An antibody approaching this site has to satisfy several kinds of chemistry at once: exposed hydrophobic side chains, acidic groups that are costly to strip of water, and loop backbone in need of hydrogen-bond partners. The target is a toxin-activating lysine-acyltransferase from Ascidiaceihabitans sp., possibly a single domain of it, and the binder is an antibody Fv. Every structure and outcome here is predicted by computation, and no binding has been measured.

Target sequence: MGTNKTDVPTSEEFTSTLGKASWLLAQSALHKNMPVSWIEPNIMAPLMFKQLRVFTRGNQPLAFLTWGYVSFAVSERLKHPDYQIALTDWRSGPDVAVVECVSPFVDGEQFKINFLKEVEQAKAARI

Starting design: VH: EVQLVESGGGLVQPGGSLRLSCAASGFTLSSFYMHWVRQAPGKGLEWVAVIKFKGGITAYADSVKGRFTISADTSKNTAYLQMNSLRAEDTAVYYCARSHGGSYSSLEYWGQGTLVTVSS VL: DIQMTQSPSSLSASVGDRVTITCRASQDIISYRAWYQQKPGKAPKLLIYSDNNLQSGVPSRFSGSGSGTDFTLTISSLQPEDFATYYCQQYYNDLLTFGQGTKVEIK

The two are predicted to dock like this:
């Protein structure tokens, strides 16, 4: 599956995934007080690109992450904690960058590490 | 090499304010979570606060919520704990600590601690 | 509000003894647990992270185990440098909670 060439999700896929991500935010002591306006640029935008993954165990969502395919300039801006990713940033270049990781029920570092390995392997397999 | 150095502790009256600093070196704050953990004399460890640097997102223990504010200045590679409305039970050694690089649910590096005494 | 209870609160042991410290959570949670050692006047030191992973530089006589509400730290053969206070810690809902501590003293 090409990570730079994604169809948009169906209505059902979009709303189901948004629901799981939103529920995980509500369960997170760090994120539960985020304003609703945070959701559009940080959840809905990457979801439209199919650049959001929910990690589950059985039927329970445990974590989610978002990633971009970014230019060097965008990757440098993302290092600044106050930078709000713009819509055009999500597909600004060839490099994978994890943008958000919300993992109230599992250790997010291992989830992020495993994800990055999968993406690099998929990239290499496409030549 | 990773180092965390706390400063700003001291004697303060009840109801007073104090700002603690945690200067970090050997790593960049933006890649980790930073915590404050305190220990009253002769007592155990008590978690106080965490900051996720992405977005400046914070959480607090119920015992300090509304009185303490954790923050950071990434240009100075320094985290802060602003403590307001201090009470005698806030007397403790305050440690800053950084999350583990392979598990953000645990604290790999700790500073030496700074003593805060709240006394009349 | 998840409570953590360590047992025992203190113990006396001799060099070479097998020591087991138990930490119990008030609820069965999907969580990651850690163990710390603290000597007087020093900052805590991470021993075990993510339930059973040994931190770099920690001797293999330390091990972590358990599931559900109960988890343990085991020191298979106590050494003179192991006399210290030990804390369990759990992660739940982005928050950390410490047990009250277990002091290990020389018999």
């Amino acid at each position: 599956m090409g990570t730079n060439k994604t169809d948009v999700p169906t209505s059902e896929e979009f709303t189901s995934t948004l629901g799981k991500a939103s529920w995980l935010l509500a369960q997170s002591a760090l994120h539960k007080n985020m304003p609703v306006s945070w959701i559009e640029p940080n959840i809905m935008a990457p979801l439209m690109f199919k650049q959001l993954r929910v990690f589950t165990r059985g039927n329970q969502p445990l974590a989610f992450l978002t990633w971009g395919y970014v230019s060097f300039a965008v990757s440098e801006r993302l290092k600044h904690p106050d930078y709000q990713i713009a819509l055009t940033d999500w597909r600004s270049g060839p490099d994978v960058a994890v943008v958000e990781c919300v993992s109230p029920f599992v250790d997010g570092e291992q989830f992020k590490i495993n994800f990055l390995k999968e993406v690099e392997q998929a990239k290499a397999a496409r030549i | 090499e990773v180092q965390l150095v706390e400063s700003g502790g001291g004697l303060v009256q009840p109801g007073g304010s104090l700002r603690l600093s945690c200067a970090a070196s050997g790593f960049t704050l933006s890649s980790f979570y930073m915590h404050w953990v305190r220990q009253a004399p002769g007592k155990g460890l008590e978690w106080v606060a965490v900051i996720k640097f992405k977005g400046g997102i914070t959480a607090y223990a119920d015992s300090v919520k509304g009185r303490f504010t954790i923050s950071a200045d990434t240009s100075k590679n320094t985290a802060y704990l602003q403590m307001n409305s201090l009470r005698a039970e806030d007397t403790a050694v305050y440690y800053c600590a950084r999350s583990h690089g392979g598990s953000y649910s645990s604290l790999e590096y700790w500073g030496q601690g700074t003593l805060v005494t709240v006394s009349s | 509000d998840i409570q953590m209870t360590q047992s025992p609160s203190s113990l006396s042991a001799s060099v070479g003894d097998r020591v087991t410290i138990t930490c119990r959570a008030s609820q069965d949670i999907i969580s990651y647990r850690a163990w710390y050692q603290q000597k007087p006047g020093k900052a805590p030191k991470l021993l075990i992270y993510s339930d059973n992973n040994l931190q770099s530089g920690v001797p293999s006589r330390f091990s972590g185990s358990g599931s559900g509400t109960d988890f343990t730290l085991t020191i298979s053969s106590l050494q003179p440098e192991d006399f210290a206070t030990y804390y369990c810690q759990q992660y739940y809902n982005d928050l950390l909670t410490f047990g009250q501590g277990t002091k290990v003293e020389i018999k």

Numbering is sequential along each chain and follows no antibody scheme. Binder residues are marked heavy-chain or light-chain. In the starting model, heavy-chain CDR-H2 lies against target Leu30, His31 and Glu100, CDR-H3 meets target Asp107, and light-chain CDR-L3 spans the target loops carrying Ala29 and Pro104. Each variant is made from, and compared with, the best design so far, called the incumbent.

The first substitution is light-chain Asp94→Arg, in CDR-L3. The aspartate hydrogen-bonds to target Ser28 and the backbone of Ala29, and rests against Ser28, Leu30 and Pro104. Predicted binding strength for this variant is far lower than for the incumbent. No reliable placement on the target emerges, so there are no new contacts to inspect. A long, positive side chain plausibly cannot stand in for a short, negative one in such close quarters.

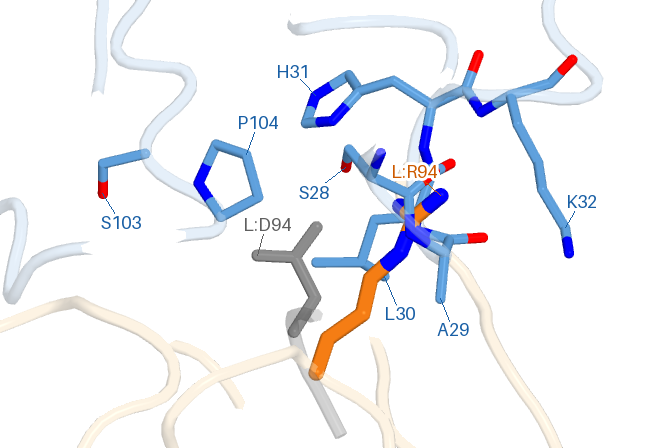
Light-chain Asp94→Arg, overlaid on the incumbent's pose near target Ser28, Ala29, Leu30 and Pro104, with the old side chain gray, the new one orange and target residues blue. Here and below, any dashes link polar atoms that lie close in one sampled model; the description keeps to bonds found in a majority of the models.

Light-chain Asp94→Asn replaces the same partner of target Ser28 and Ala29 with a neutral amide of nearly identical shape. Modelled binding drops steeply, again without a trustworthy pose, and the aspartate stays. Bulk cannot explain both results. The likelier reading is that the carboxylate itself matters, through its charge or its ability to accept hydrogen bonds on either oxygen.

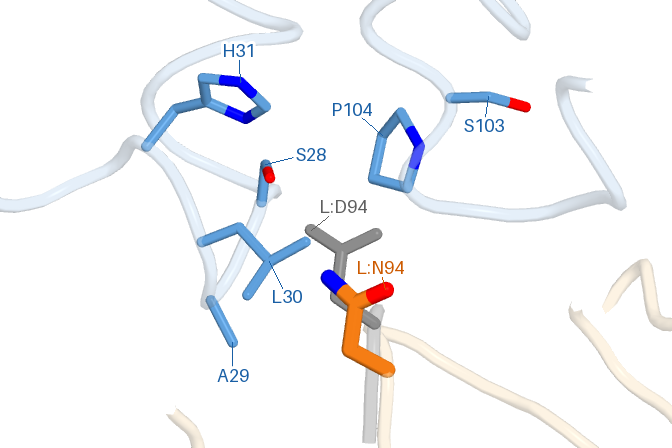
Light-chain Asp94→Asn beside target Ser28, Ala29, Leu30 and Pro104.

Heavy-chain Ile57→Leu alters a CDR-H2 residue that leans on target Leu30 and Met34. Swapping in leucine is expected to make a stronger binder, and this variant becomes the incumbent. Leucine keeps those neighbours and adds target His31, although heavy-chain Val50 loses touch with target Leu30. Because the residues are isomers, the gain probably comes from shape: leucine branches one carbon farther from the backbone.

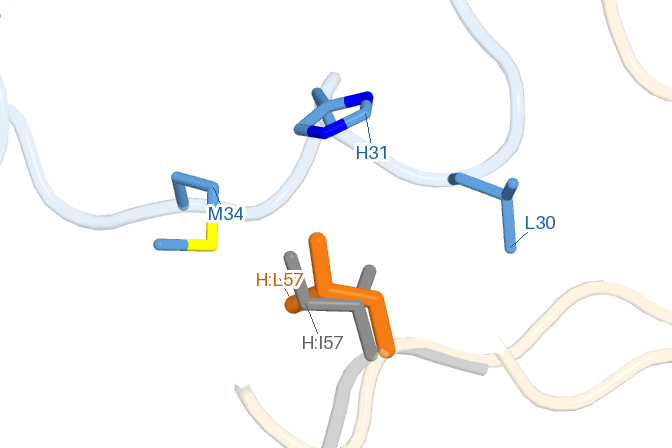
Heavy-chain Ile57→Leu with target Leu30, His31 and Met34.

Light-chain Tyr92→Phe removes the hydroxyl from a CDR-L3 ring that lies against target Phe105. The binder's computed hold on the target is about the same, so the tyrosine stays. Phenylalanine makes the same ring contact, suggesting that the hydroxyl contributes little. A backbone hydrogen bond also forms between light-chain Asn93 and target Ala29, without evident benefit.

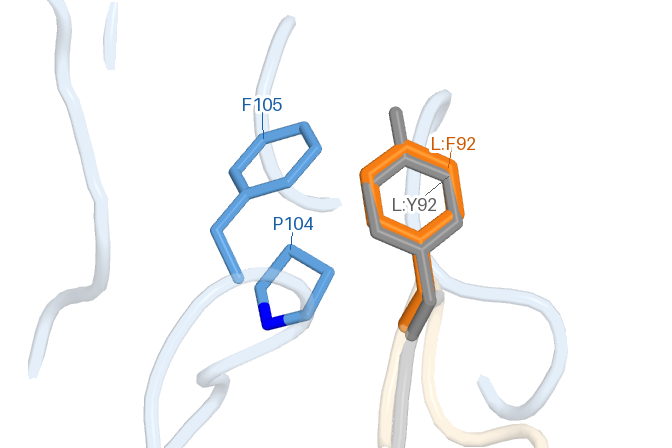
Light-chain Tyr92→Phe next to target Pro104 and Phe105.

One position along comes light-chain Asn93→Arg. The asparagine hydrogen-bonds to the backbone of target Gln27, and its own backbone pairs with that of target Pro104. In the prediction, this variant outperforms the incumbent and replaces it. Arginine retains those bonds, adds hydrogen bonds to the target's Gln27 side chain and Ala29 backbone, and lies along Gln27 and Phe105. Arginine offers both a polar tip and a hydrocarbon stem, and either could be responsible.

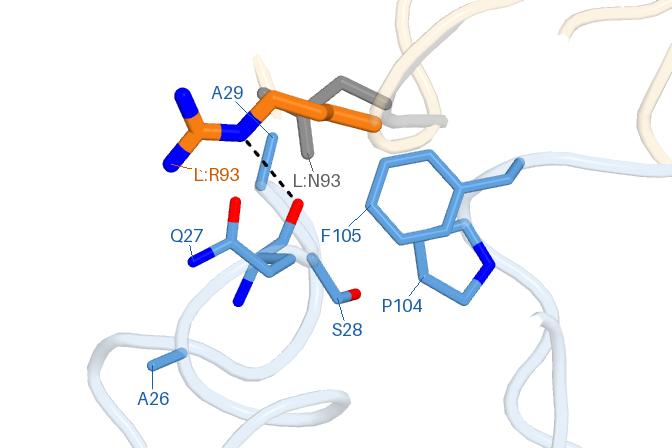
Light-chain Asn93→Arg among target Gln27, Ala29, Pro104 and Phe105.

The next variant combines heavy-chain Ala59→Val in CDR-H2 with heavy-chain Gly102→His in CDR-H3. The alanine touches target Ala29, while the glycine only grazes target Glu109. Binding strength is predicted to be lower than the incumbent's, and neither substitution is kept. Valine contacts target Ala29 and Leu30, and histidine reaches target Ile113. These added contacts do not explain the loss, and neither substitution can be singled out.

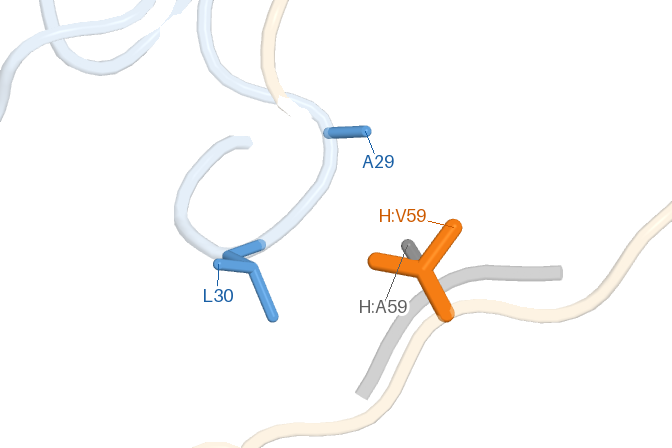
Heavy-chain Ala59→Val facing target Ala29 and Leu30.

Heavy-chain Gly55→Leu and Leu57→Trp arrive together in CDR-H2. The glycine shares a backbone hydrogen bond with target Pro81, and the leucine covers target Leu30, His31 and Met34. Computed binding falls sharply, and the incumbent stands. The new leucine keeps the backbone bond and touches target Asp82, while tryptophan trades target Met34 for Trp38. Heavy-chain Tyr104 also gains a hydrogen bond to the backbone of target Ser103. The indole may be too large, or the loop may need glycine's flexibility, but the pairing leaves this unresolved.

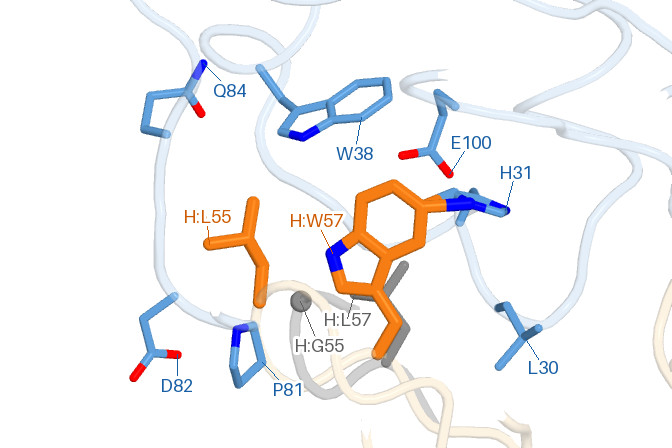
Heavy-chain Gly55→Leu and Leu57→Trp with target Leu30, His31, Trp38, Pro81 and Asp82.

Light-chain Arg93→Trp replaces the side chain that hydrogen-bonds to target Gln27 and lies along Gln27 and Phe105. The swap leaves a much weaker binder in the model, so arginine remains. Tryptophan preserves the backbone bonds and the contact with target Phe105 but loses Gln27 entirely. New contacts from heavy-chain Tyr104 to target Leu30 and Ser103, and from light-chain Asp94 to target Ala29, do not compensate. The broad, rigid ring seems unable to fit against target Gln27 as a slimmer chain can.

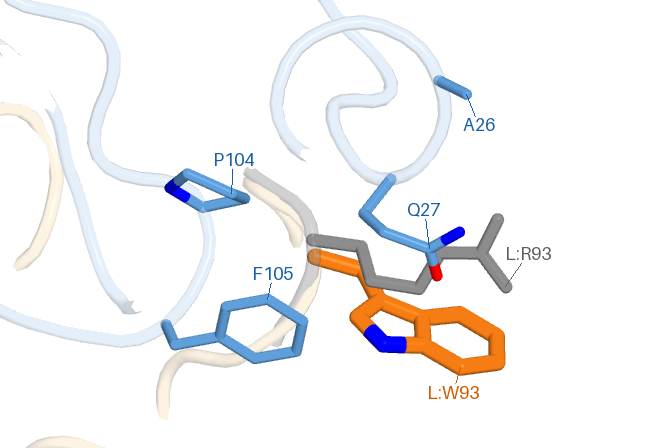
Light-chain Arg93→Trp near target Ala26, Gln27, Pro104 and Phe105.

Heavy-chain Ser103→Tyr changes a CDR-H3 residue that hydrogen-bonds to target Asp107. In this variant the predicted hold on the target is weaker, and the serine is retained. Tyrosine rests against target Asp107 and Gln110 and hydrogen-bonds to the latter. The cost could come from losing the serine's bond or from crowding a well-hydrated acidic group with a ring.

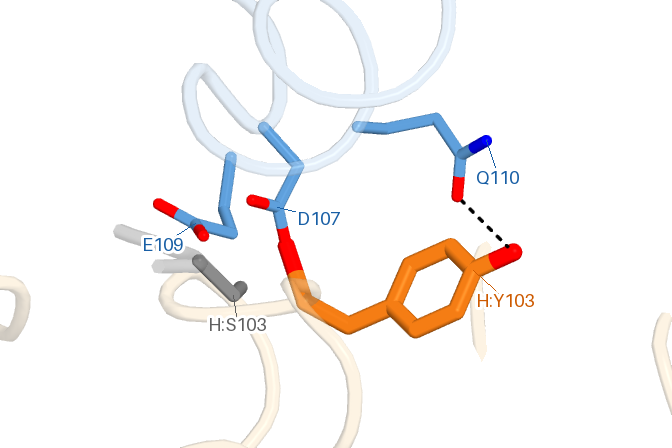
Heavy-chain Ser103→Tyr beside target Asp107, Glu109 and Gln110.

Light-chain Ile30→Gly removes a CDR-L1 side chain that touches target Arg57, Gln60 and Leu62. The variant roughly matches the incumbent in predicted binding and is not adopted. Glycine makes no consistent contact with the target, so the isoleucine's packing appears to be worth little. A visible contact need not be an important one.

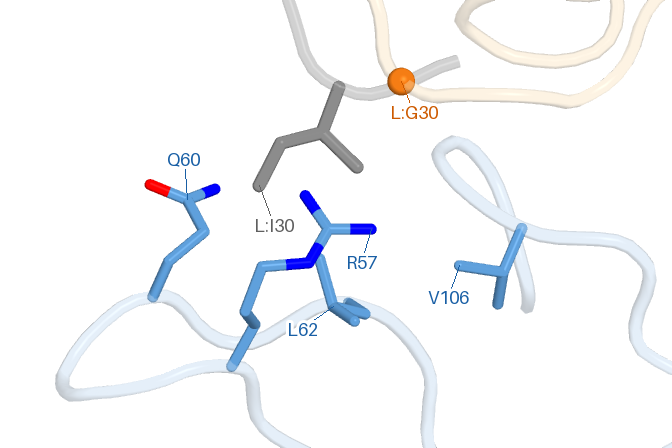
Light-chain Ile30→Gly with target Arg57, Gln60, Leu62 and Val106.

Heavy-chain Ser103→Gly returns to the serine bonded to target Asp107. Modelled binding strength seems level with that of the incumbent, which stays. Glycine only brushes target Asp107 and Glu109, so the serine's hydrogen bond looks dispensable. That makes bulk the better explanation for the earlier tyrosine result.

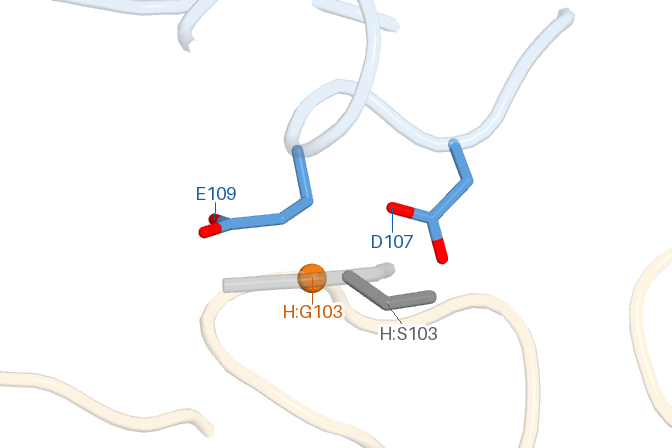
Heavy-chain Ser103→Gly near target Asp107 and Glu109.

Light-chain Ile30→Val trims one carbon from the side chain facing target Arg57, Gln60 and Leu62. Predicted binding essentially stays put, as does the incumbent. Valine still meets target Arg57 and Leu62 but not Gln60, and heavy-chain Ser103 picks up a contact with target Glu109. Together with the glycine variant, this suggests a position that tolerates smaller side chains.

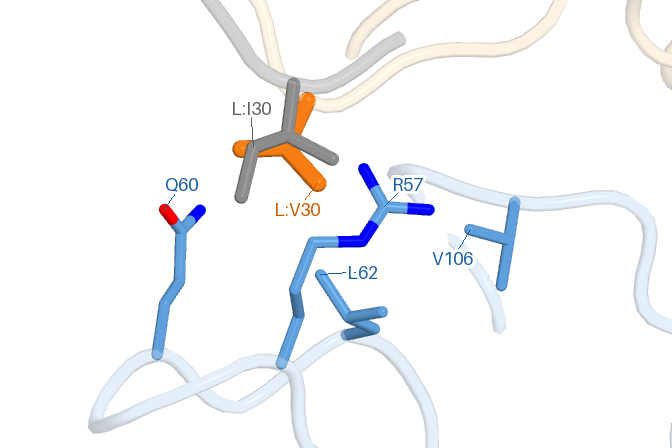
Light-chain Ile30→Val facing target Arg57, Gln60, Leu62 and Val106.

Also in CDR-L1, light-chain Tyr32→Asp replaces a ring that sits against target Val106. Swapping in aspartate gives a stronger predicted binder and a new incumbent. The residue still touches target Val106, now pairs backbone to backbone with target Phe105, and hydrogen-bonds to the backbone of target Asp107. Placing an acid near another acid might look unpromising, but a shorter side chain probably lets the main chains approach each other.

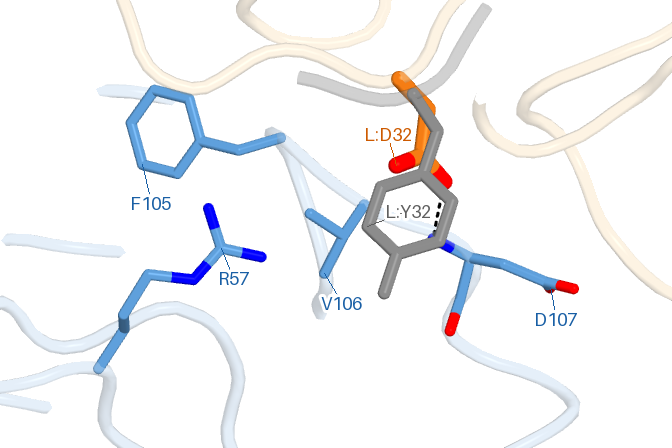
Light-chain Tyr32→Asp with target Arg57, Phe105, Val106 and Asp107.

Heavy-chain Phe53→Tyr adds a hydroxyl to a CDR-H2 ring that scarcely reaches target Pro81. The binder's modelled hold is essentially unchanged, and phenylalanine stays. Tyrosine settles more fully against the proline, but this contact apparently adds little.

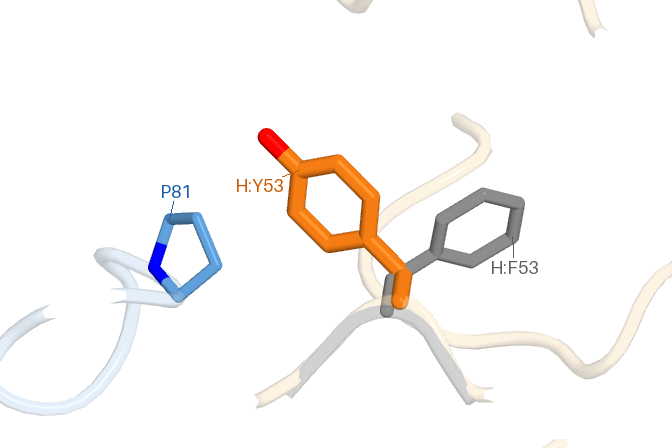
Heavy-chain Phe53→Tyr beside target Pro81.

Heavy-chain Tyr104→Ser, in CDR-H3, is paired with light-chain Asp32→Ala. In the incumbent, the tyrosine touches target Ser103, and the aspartate engages target Phe105, Val106 and Asp107. The pair outperforms the incumbent in computed binding, and both substitutions are carried forward. Serine has no stable target contact, while alanine keeps the backbone bond to target Phe105 and the contact with Val106 but gives up the bond to Asp107.

Elsewhere, heavy-chain Ser30 gains a hydrogen bond to the backbone of target Lys79, heavy-chain framework Thr74 meets target Pro81, and the backbone of heavy-chain Gly102 bonds to target Glu109. Light-chain Ile30 loses target Gln60. Smaller side chains may let the antibody settle differently, though neither substitution can take the credit alone. The result also fits the idea that size matters more than charge at light-chain position 32.

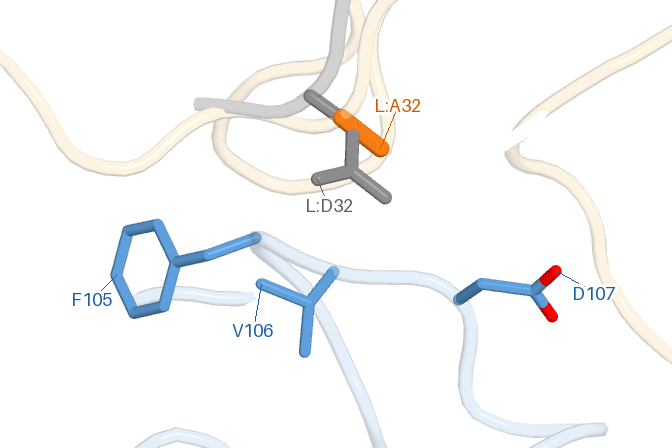
Light-chain Asp32→Ala alongside target Phe105, Val106 and Asp107.

Heavy-chain Lys54→Tyr changes a CDR-H2 residue that lies against target Glu100 and forms a salt bridge with it. Expected binding strength is lower than for the incumbent, so lysine is kept. Tyrosine instead touches target Pro81 and hydrogen-bonds to the backbone of target Tyr83. Heavy-chain Ser30 and His100 gain contacts with target Lys79 and Asp107, respectively, while heavy-chain Lys52, Ala59 and Gly102 lose theirs with target Leu30, Ala29 and Glu109. The missing salt bridge is the simplest explanation, although the wider rearrangement may contribute.

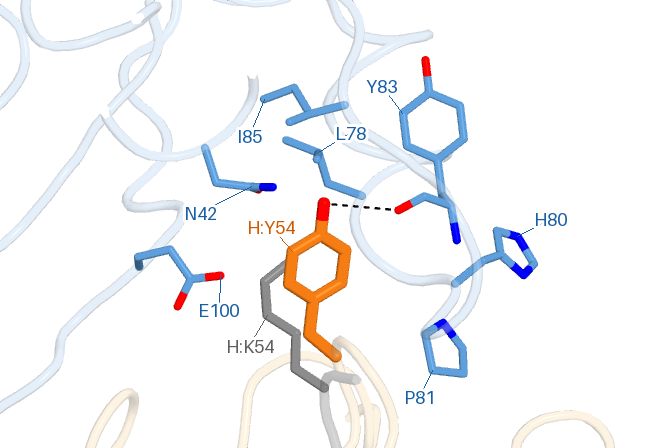
Heavy-chain Lys54→Tyr among target Pro81, Tyr83 and Glu100.

Light-chain Arg93→Ile puts a pure hydrocarbon where arginine hydrogen-bonds to target Gln27 and lies against Gln27 and Phe105. Predicted binding holds about steady, and arginine stays. Isoleucine loses the hydrogen bond to target Gln27 but keeps the packing and the backbone bonds to target Ala29 and Pro104. Arginine and isoleucine both pack against target Gln27, whereas asparagine and tryptophan do not, which suggests that this fit matters more than positive charge.

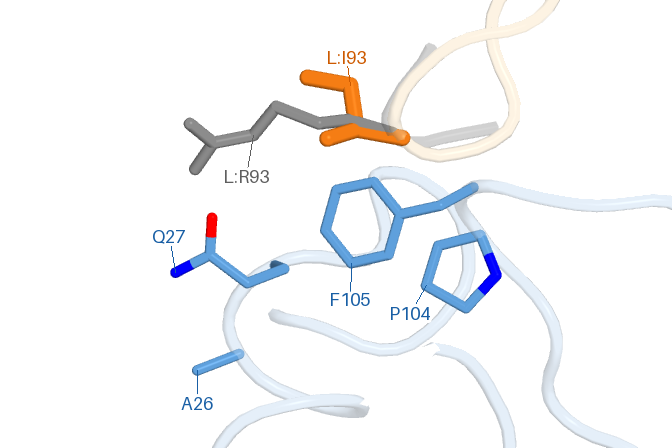
Light-chain Arg93→Ile near target Ala26, Gln27, Pro104 and Phe105.

The best design overall carries heavy-chain Ile57→Leu and Tyr104→Ser with light-chain Asn93→Arg and Tyr32→Ala, the last reached by way of aspartate. It is predicted to bind far better than the starting design, and its interface is modelled with confidence.

Final design: VH: EVQLVESGGGLVQPGGSLRLSCAASGFTLSSFYMHWVRQAPGKGLEWVAVIKFKGGLTAYADSVKGRFTISADTSKNTAYLQMNSLRAEDTAVYYCARSHGGSSSSLEYWGQGTLVTVSS VL: DIQMTQSPSSLSASVGDRVTITCRASQDIISARAWYQQKPGKAPKLLIYSDNNLQSGVPSRFSGSGSGTDFTLTISSLQPEDFATYYCQQYYRDLLTFGQGTKVEIK

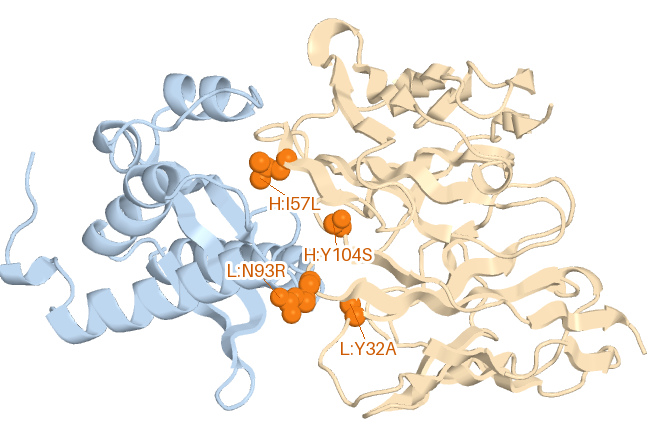
The whole final complex, with the target pale blue, the binder pale orange and side chains that differ from the starting design shown as orange spheres.

Against this target, the predictions favor a binder that fits closely to the target segments Gln27 to His31 and Ser103 to Asp107, often backbone to backbone. CDR-L3 appears central. Light-chain position 94 calls for aspartate facing target Ser28, and even asparagine is a poor replacement. Light-chain position 93 suits arginine or isoleucine, which can pack against both target Gln27 and Phe105. At light-chain position 32, a small residue such as alanine or aspartate goes with backbone pairing to target Phe105.

On the other side of the interface, the predictions favor leucine at heavy-chain position 57, over target Leu30, His31 and Met34, and lysine at heavy-chain position 54, against target Glu100. Heavy-chain Lys52 also pairs with that glutamate, and light-chain Tyr91 lies along target Ser103 to Val106, but no variant tests either. Light-chain positions 30 and 92 and heavy-chain position 53 tolerate the substitutions tried, and heavy-chain position 103 accepts serine or glycine.

The predictions argue against removing the carboxylate of light-chain Asp94, and against large aromatic rings at light-chain position 93 or heavy-chain positions 54 and 103. Enlarging heavy-chain positions 55 and 57 together, or 59 and 102 together, is also disfavored. Larger side chains often find new contacts here while predicted binding falls, so a close fit is a better guide than added bulk.